The target was a deuterostome adenine phosphoribosyltransferase, an enzyme of purine salvage. The site lay mostly near its N-terminus, where loops and a short helix presented hydrophobic side chains and backbone groups available for hydrogen bonding.

The target sequence was: MDVFAVPADRHEGWYLSLMAPNTKGPMFAWLDPSRLYSNSQALADCVSDLLSPFHSDTIDLVAGIDAMGFILGASVATSLGKGFLAIRKAGHLCVSTQNQSYSDYTGREKTMEIRQDVLKPGMRVLLVDQWIETGGTMKAAIQLVERLGASVVARQERWSRMPTMQLGRKTPSRFPLAAWKR

The starting design, a 68-residue minibinder with four helices, was: SKKEEILEEAKKLAKEGDDEGFFKAVEKYKDEIDEEMTDTIIRLGLRYRARNMDPIEIVRRVKKIVNQ

Structures and outcomes alike came from a computer model's assessment of the interface, and nothing was measured in the laboratory. Each trial modified the best design so far, called the reference, and was compared with it. Residues belong to the binder unless marked as the target's.

Trial 1 introduced L7E/L44V/Y48W/V59I. L7 had rested against target M1, L44 against target M1 and V3, Y48 against target H11, and V59 against target P21. The combination was predicted to destabilize the complex severely. No reliable binding arrangement emerged; a charge beside the target's methionine may have contributed, but no replacement was tested alone.

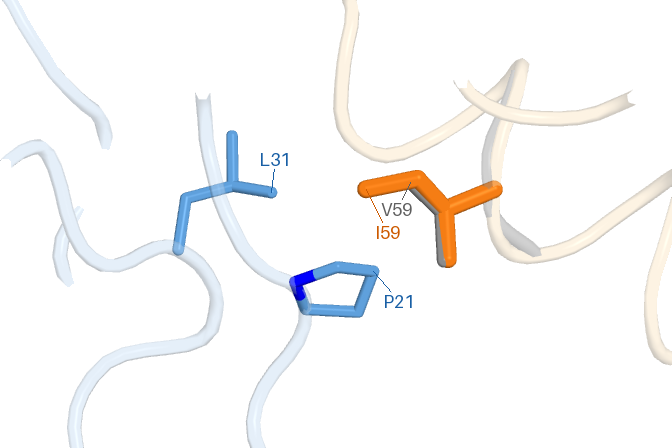
V59I overlaid on the reference pose near target P21 and L31, with the old side chain gray, the new one orange and target residues blue. The close-ups each come from a single predicted structure, whose polar contacts are dashed; some don't hold up in repeat predictions, and the text doesn't count them.

Trial 2 tested R43F/L44Y/R51Y/V59L. R43, in helix 3, had lain against target V3, F4 and S17 and hydrogen-bonded to the backbone of target S17 and M19. R51 had grazed target H11, E12 and P176, while L44 and V59 made the contacts already described. Predicted affinity decreased sharply. The binder could not be placed with confidence, possibly because the new aromatic rings crowded the site.

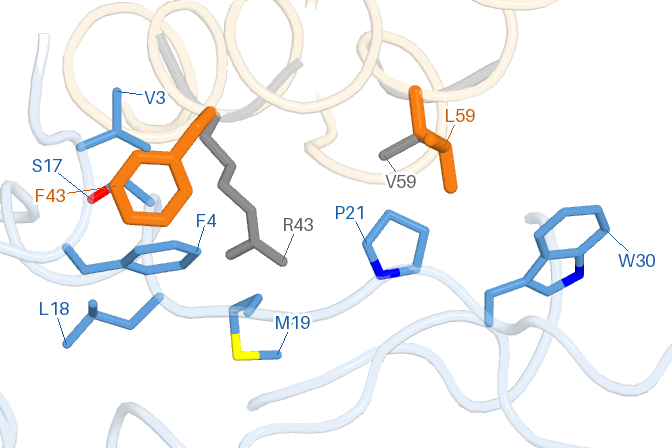
R43F/V59L overlaid on the reference pose, with target V3, F4, S17 and P21.

In trial 3, A50G/P55V/K63Q/K64F altered the margins of the interface. A50 had brushed target L16, P55 target L31 and F175, and K63 target P21 and N22; K64 had no consistent partner. The set was predicted to be advantageous and became the reference. In a shifted pose, V55 settled against target L31, G50 still brushed target L16, and Q63 and F64 made no lasting contact. Better hydrophobic packing at the start of helix 4 was a plausible, though unisolated, cause.

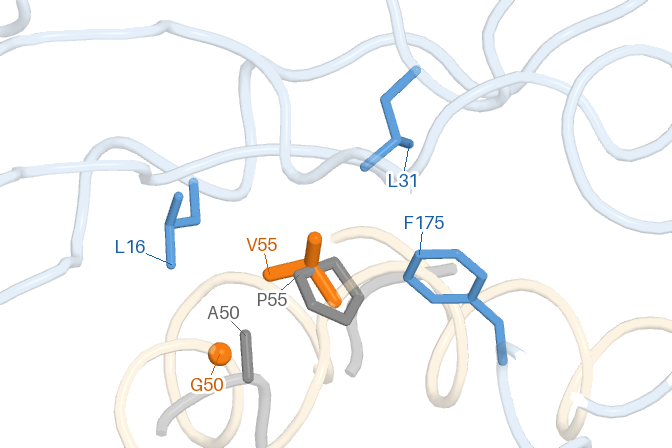
A50G/P55V with target L16, L31 and F175.

Trial 4 combined D18N/Y48N/E57K/R60F. Y48 had contacted target H11 and R60 target W180, whereas D18 and E57 had no steady partners. The calculation strongly disfavored the variant. Its position remained uncertain, so the loss of aromatic packing on target H11 was only a candidate explanation.

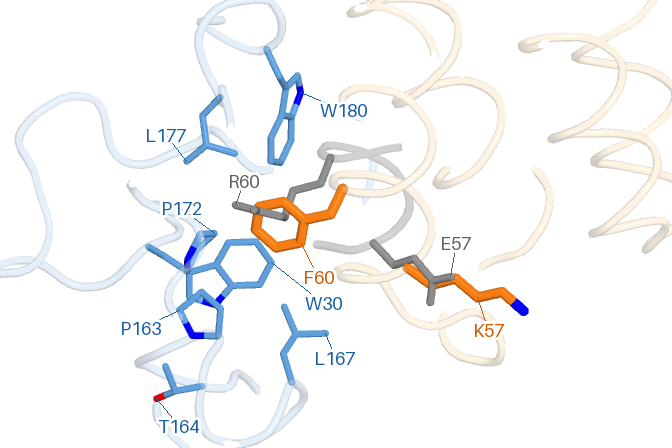
E57K/R60F with target W30, P163, L177 and W180.

R43I/L44M/E57V, in trial 5, replaced two neighbors that both covered target V3, along with the noncontacting E57. It was predicted to be highly damaging, and no dependable pose resulted. Isoleucine and valine branch close to the backbone and may have suited these helical positions poorly.

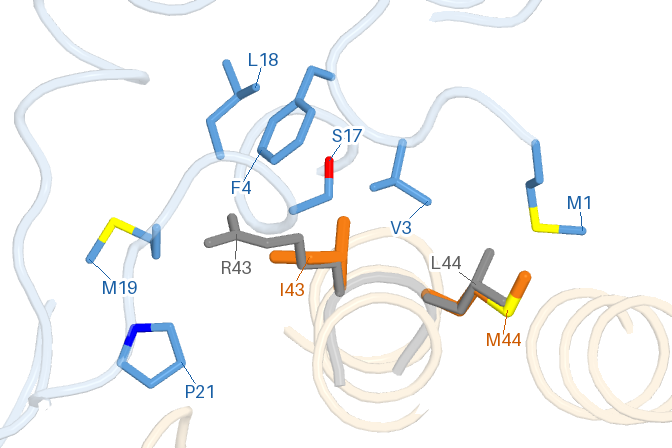
R43I/L44M overlaid on the reference pose, with target M1, V3, F4 and S17.

Trial 6 made R47Y/E57S/F64H. Of these residues, only R47 had engaged the target, hydrogen-bonding to the backbone of target V3, A5 and W14, to target S17 and, through its own backbone, to target H11. It had also lain against target P7 and W14. A large decrease in predicted affinity followed, with no well-defined complex. Tyrosine probably could not reproduce the way arginine donates hydrogen bonds in several directions.

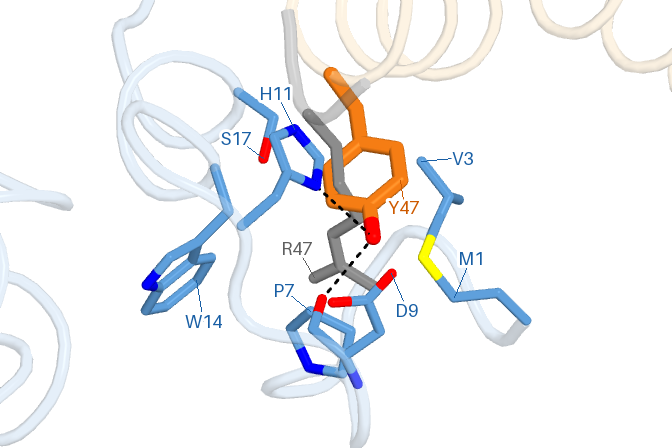
R47Y with target V3, P7, H11, W14 and S17.

In trial 7, L44G/D54Q/R61K/Q68M removed the leucine lying on target M1 and V3 and changed three positions without steady contacts. This was predicted to destabilize the complex greatly. The binder's placement was unresolved, but glycine may have both left a hydrophobic gap and loosened helix 3.

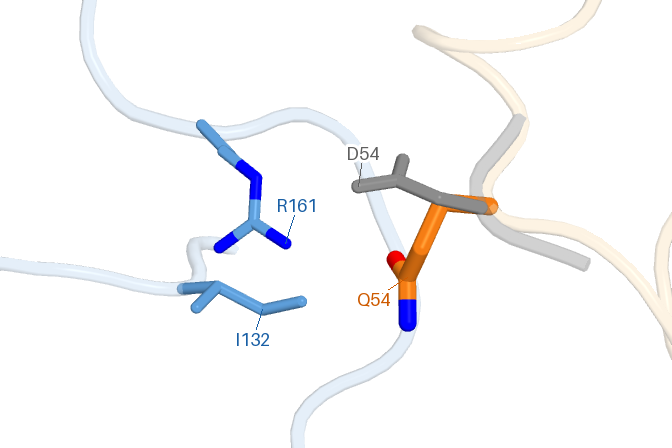
D54Q overlaid on the reference pose, with target I132 and R161.

Trial 8 examined E8V/E27M/L46I/E57D. E8 had touched target M1 and L46 target L16; the other two had no regular partner. The variant was heavily disfavored by the calculation, which found no convincing pose. Side-chain shape at position 46 may have mattered, although the accompanying replacements could equally have been responsible.

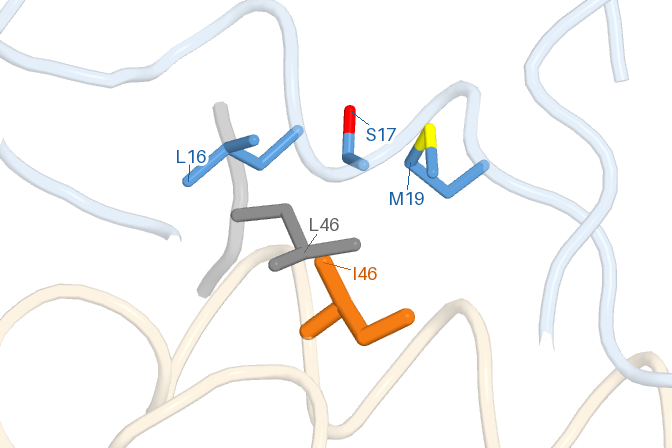
L46I with target L16, S17 and M19.

Trial 9 applied K11Y/R43M/E57R to a lysine resting on target M1, the arginine bonded to target S17 and M19, and a noncontacting glutamate. Predicted affinity decreased substantially. Y11 still met target M1, M43 kept the arginine's packing without its hydrogen bonds, and R57 grazed target K181. As the binder moved, R51 formed a salt bridge with target E12, and R60 and F64 reached target L177, but L7 and E8 left target M1 and I56 left target W30. These mixed changes did not single out a cause.

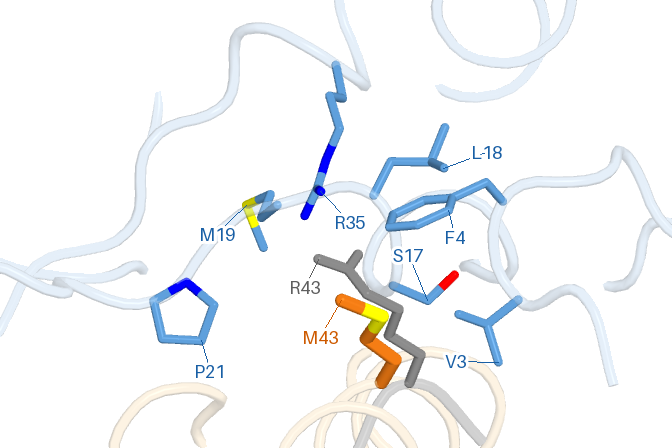
R43M with target V3, F4, S17, M19 and R35.

For trial 10, the replacements were L44V/R51K/V55I. L44 had contacted target M1 and V3, R51 target E12, and V55 target L31. They were predicted to be tolerated, with little net change, and the reference was retained. K51 and I55 kept the same partners in a shifted pose, while V44 only skimmed its own; E8 lost target M1 and R47 its packing on target H11. Conserving charge and hydrophobicity apparently sufficed here.

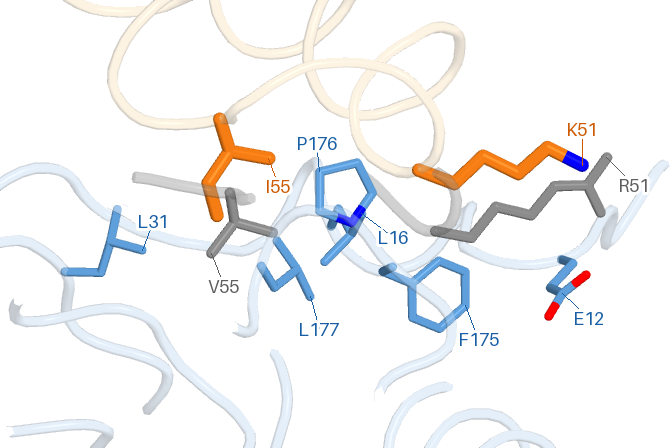
R51K/V55I with target E12, L16 and L31.

Trial 11 brought in E20Q/L46Q/R61L, where only L46 had a steady partner, target L16. The effect was predicted to be severely damaging. Q46 hydrogen-bonded to the backbone of target L16 and M19, and the binder shifted, bringing L61 and F23 onto target W180, D19 onto target F175 and V55 onto target L16. The added contacts may not have repaid the cost of putting a polar amide where leucine had packed.

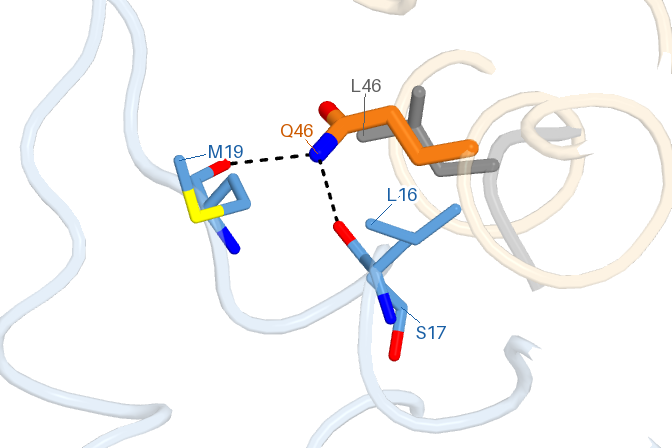
L46Q with target L16, S17 and M19.

In trial 12, E27D/R47Q/R61F changed two noncontacting residues and the arginine bonded to the backbone of target V3, A5 and W14. The calculation disfavored it by a wide margin and gave no trustworthy arrangement. Glutamine can donate hydrogen bonds, but was probably too short to span the same acceptors.

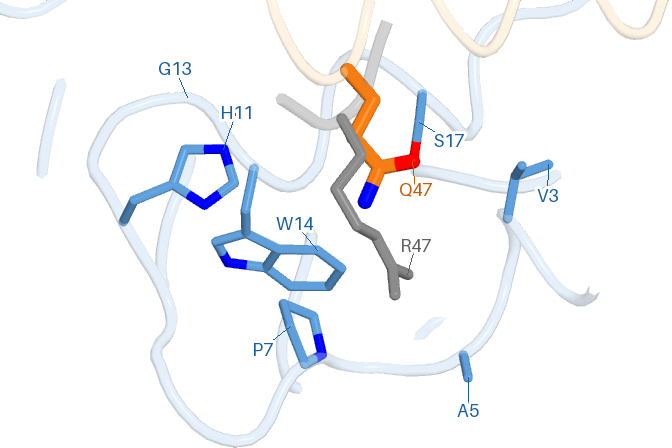
R47Q with target V3, A5, W14 and S17.

Trial 13 tested T40I/R43A/R51W. T40 had grazed target M1 and V3, R43 had made its packing and backbone bonds close to the like-charged target R35, and R51 had touched target E12. The set was predicted to stabilize the complex and was carried forward. I40 still made only light contact, A43 retained packing on target V3, F4 and S17, and W51 hydrogen-bonded to target E12 while lying against target E12, G13, D49 and M162. The pose shifted, bringing I42 onto target P21 and V59 onto target L31. The bonds of R43 thus appeared dispensable in this setting; reduced bulk, relief of charge repulsion and the broad indole surface may each have helped.

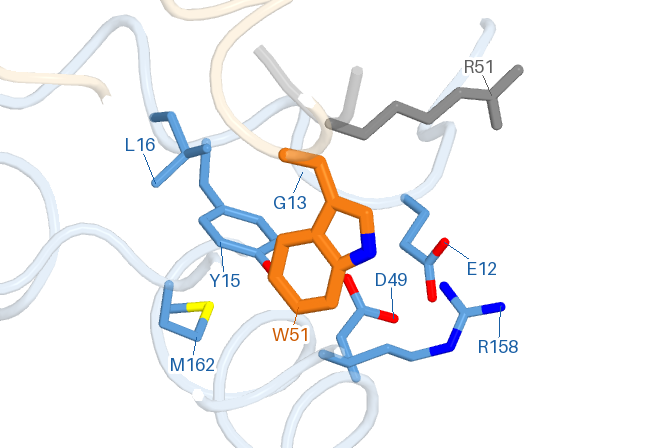
R51W with target E12, G13, D49 and M162.

Trial 14 comprised E8H/E35K/N67L. E8 had rested on target M1, while E35 and N67 lacked persistent contacts. Predicted affinity decreased steeply, and the binding geometry became uncertain. The earlier contacts did not explain so large a loss.

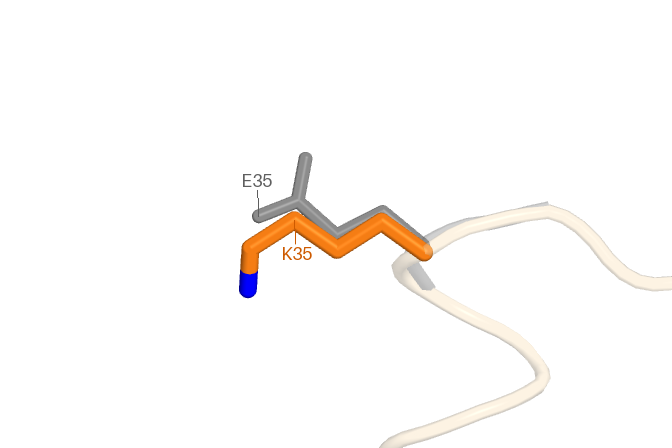
E35K overlaid on the reference pose, with no target residue near enough to draw.

I40K/R47K/E57K/R60F followed in trial 15. I40 had brushed target M1 and V3, R47 had held its hydrogen-bond network, R60 had touched target A29, and E57 had no regular partner. The replacements were predicted to destabilize the complex markedly, leaving no credible pose. Lysine kept the charge at position 47 but lacked arginine's planar array of donors, a likely liability among several simultaneous changes.

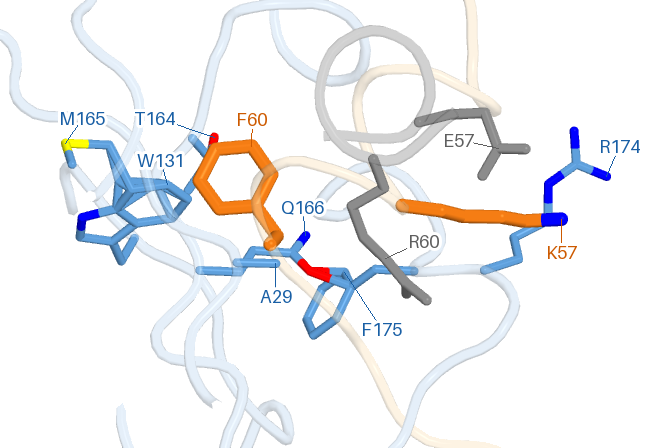
E57K/R60F overlaid on the reference pose, with target A29, Q166 and R174.

Trial 16 introduced A10F/D18N/L44F. L44 had covered target M1 and V3, and neither A10 nor D18 had engaged the target. Predicted affinity increased, and the variant became the reference. F44 lay against target V3, while F10 and N18 formed no steady target contacts, and a shift released E8 and K11 from target M1. The ring at 44 may have fitted better, although effects within the binder could not be excluded.

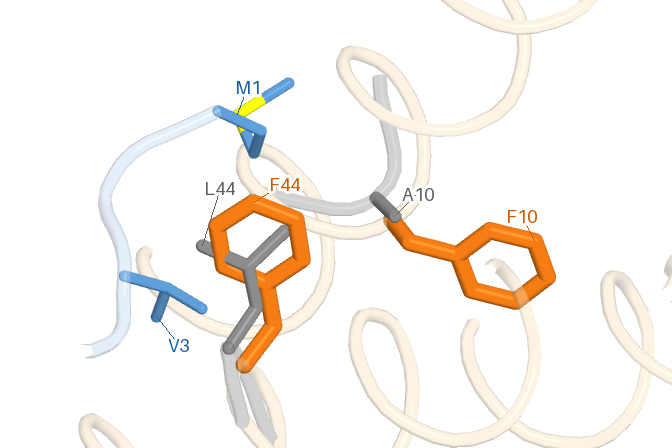
A10F/L44F with target M1 and V3.

This variant was the best overall, with a predicted affinity far above that of the starting design and a confidently modelled interface. It carried A10F/D18N/T40I/R43A/L44F/A50G/R51W/P55V/K63Q/K64F, accumulated in trials 3, 13 and 16.

Its sequence was: SKKEEILEEFKKLAKEGNDEGFFKAVEKYKDEIDEEMTDIIIAFGLRYRGWNMDVIEIVRRVQFIVNQ

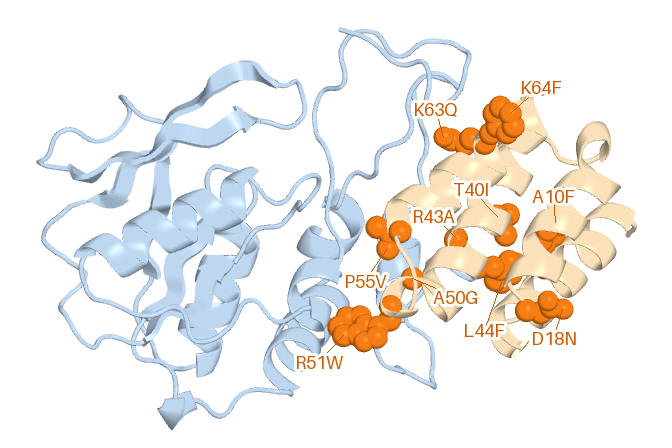
The final complex, with the target pale blue, the binder pale orange and side chains that differ from the start as orange spheres.

Overall, the predictions favored an interface carried by helices 3 and 4, centered on an arginine at 47 bonded to the target's N-terminal backbone. Around it they favored nonpolar side chains: isoleucine at 40, a small alanine at 43 and phenylalanine at 44 over the patch formed by target M1, V3 and F4, with I42 on target P21 and L46 on target L16. Aromatic residues suited 48 and 51, beside target H11 and E12, while the aliphatic V55, I56 and V59 gathered around target L31. The calculation disfavored sets containing tyrosine, glutamine or lysine at 47, larger hydrophobic residues at 43, glycine at 44, isoleucine or glutamine at 46, tryptophan or asparagine at 48, or phenylalanine at 60. Because every replacement was tested alongside others, these preferences remained inferences from combinations.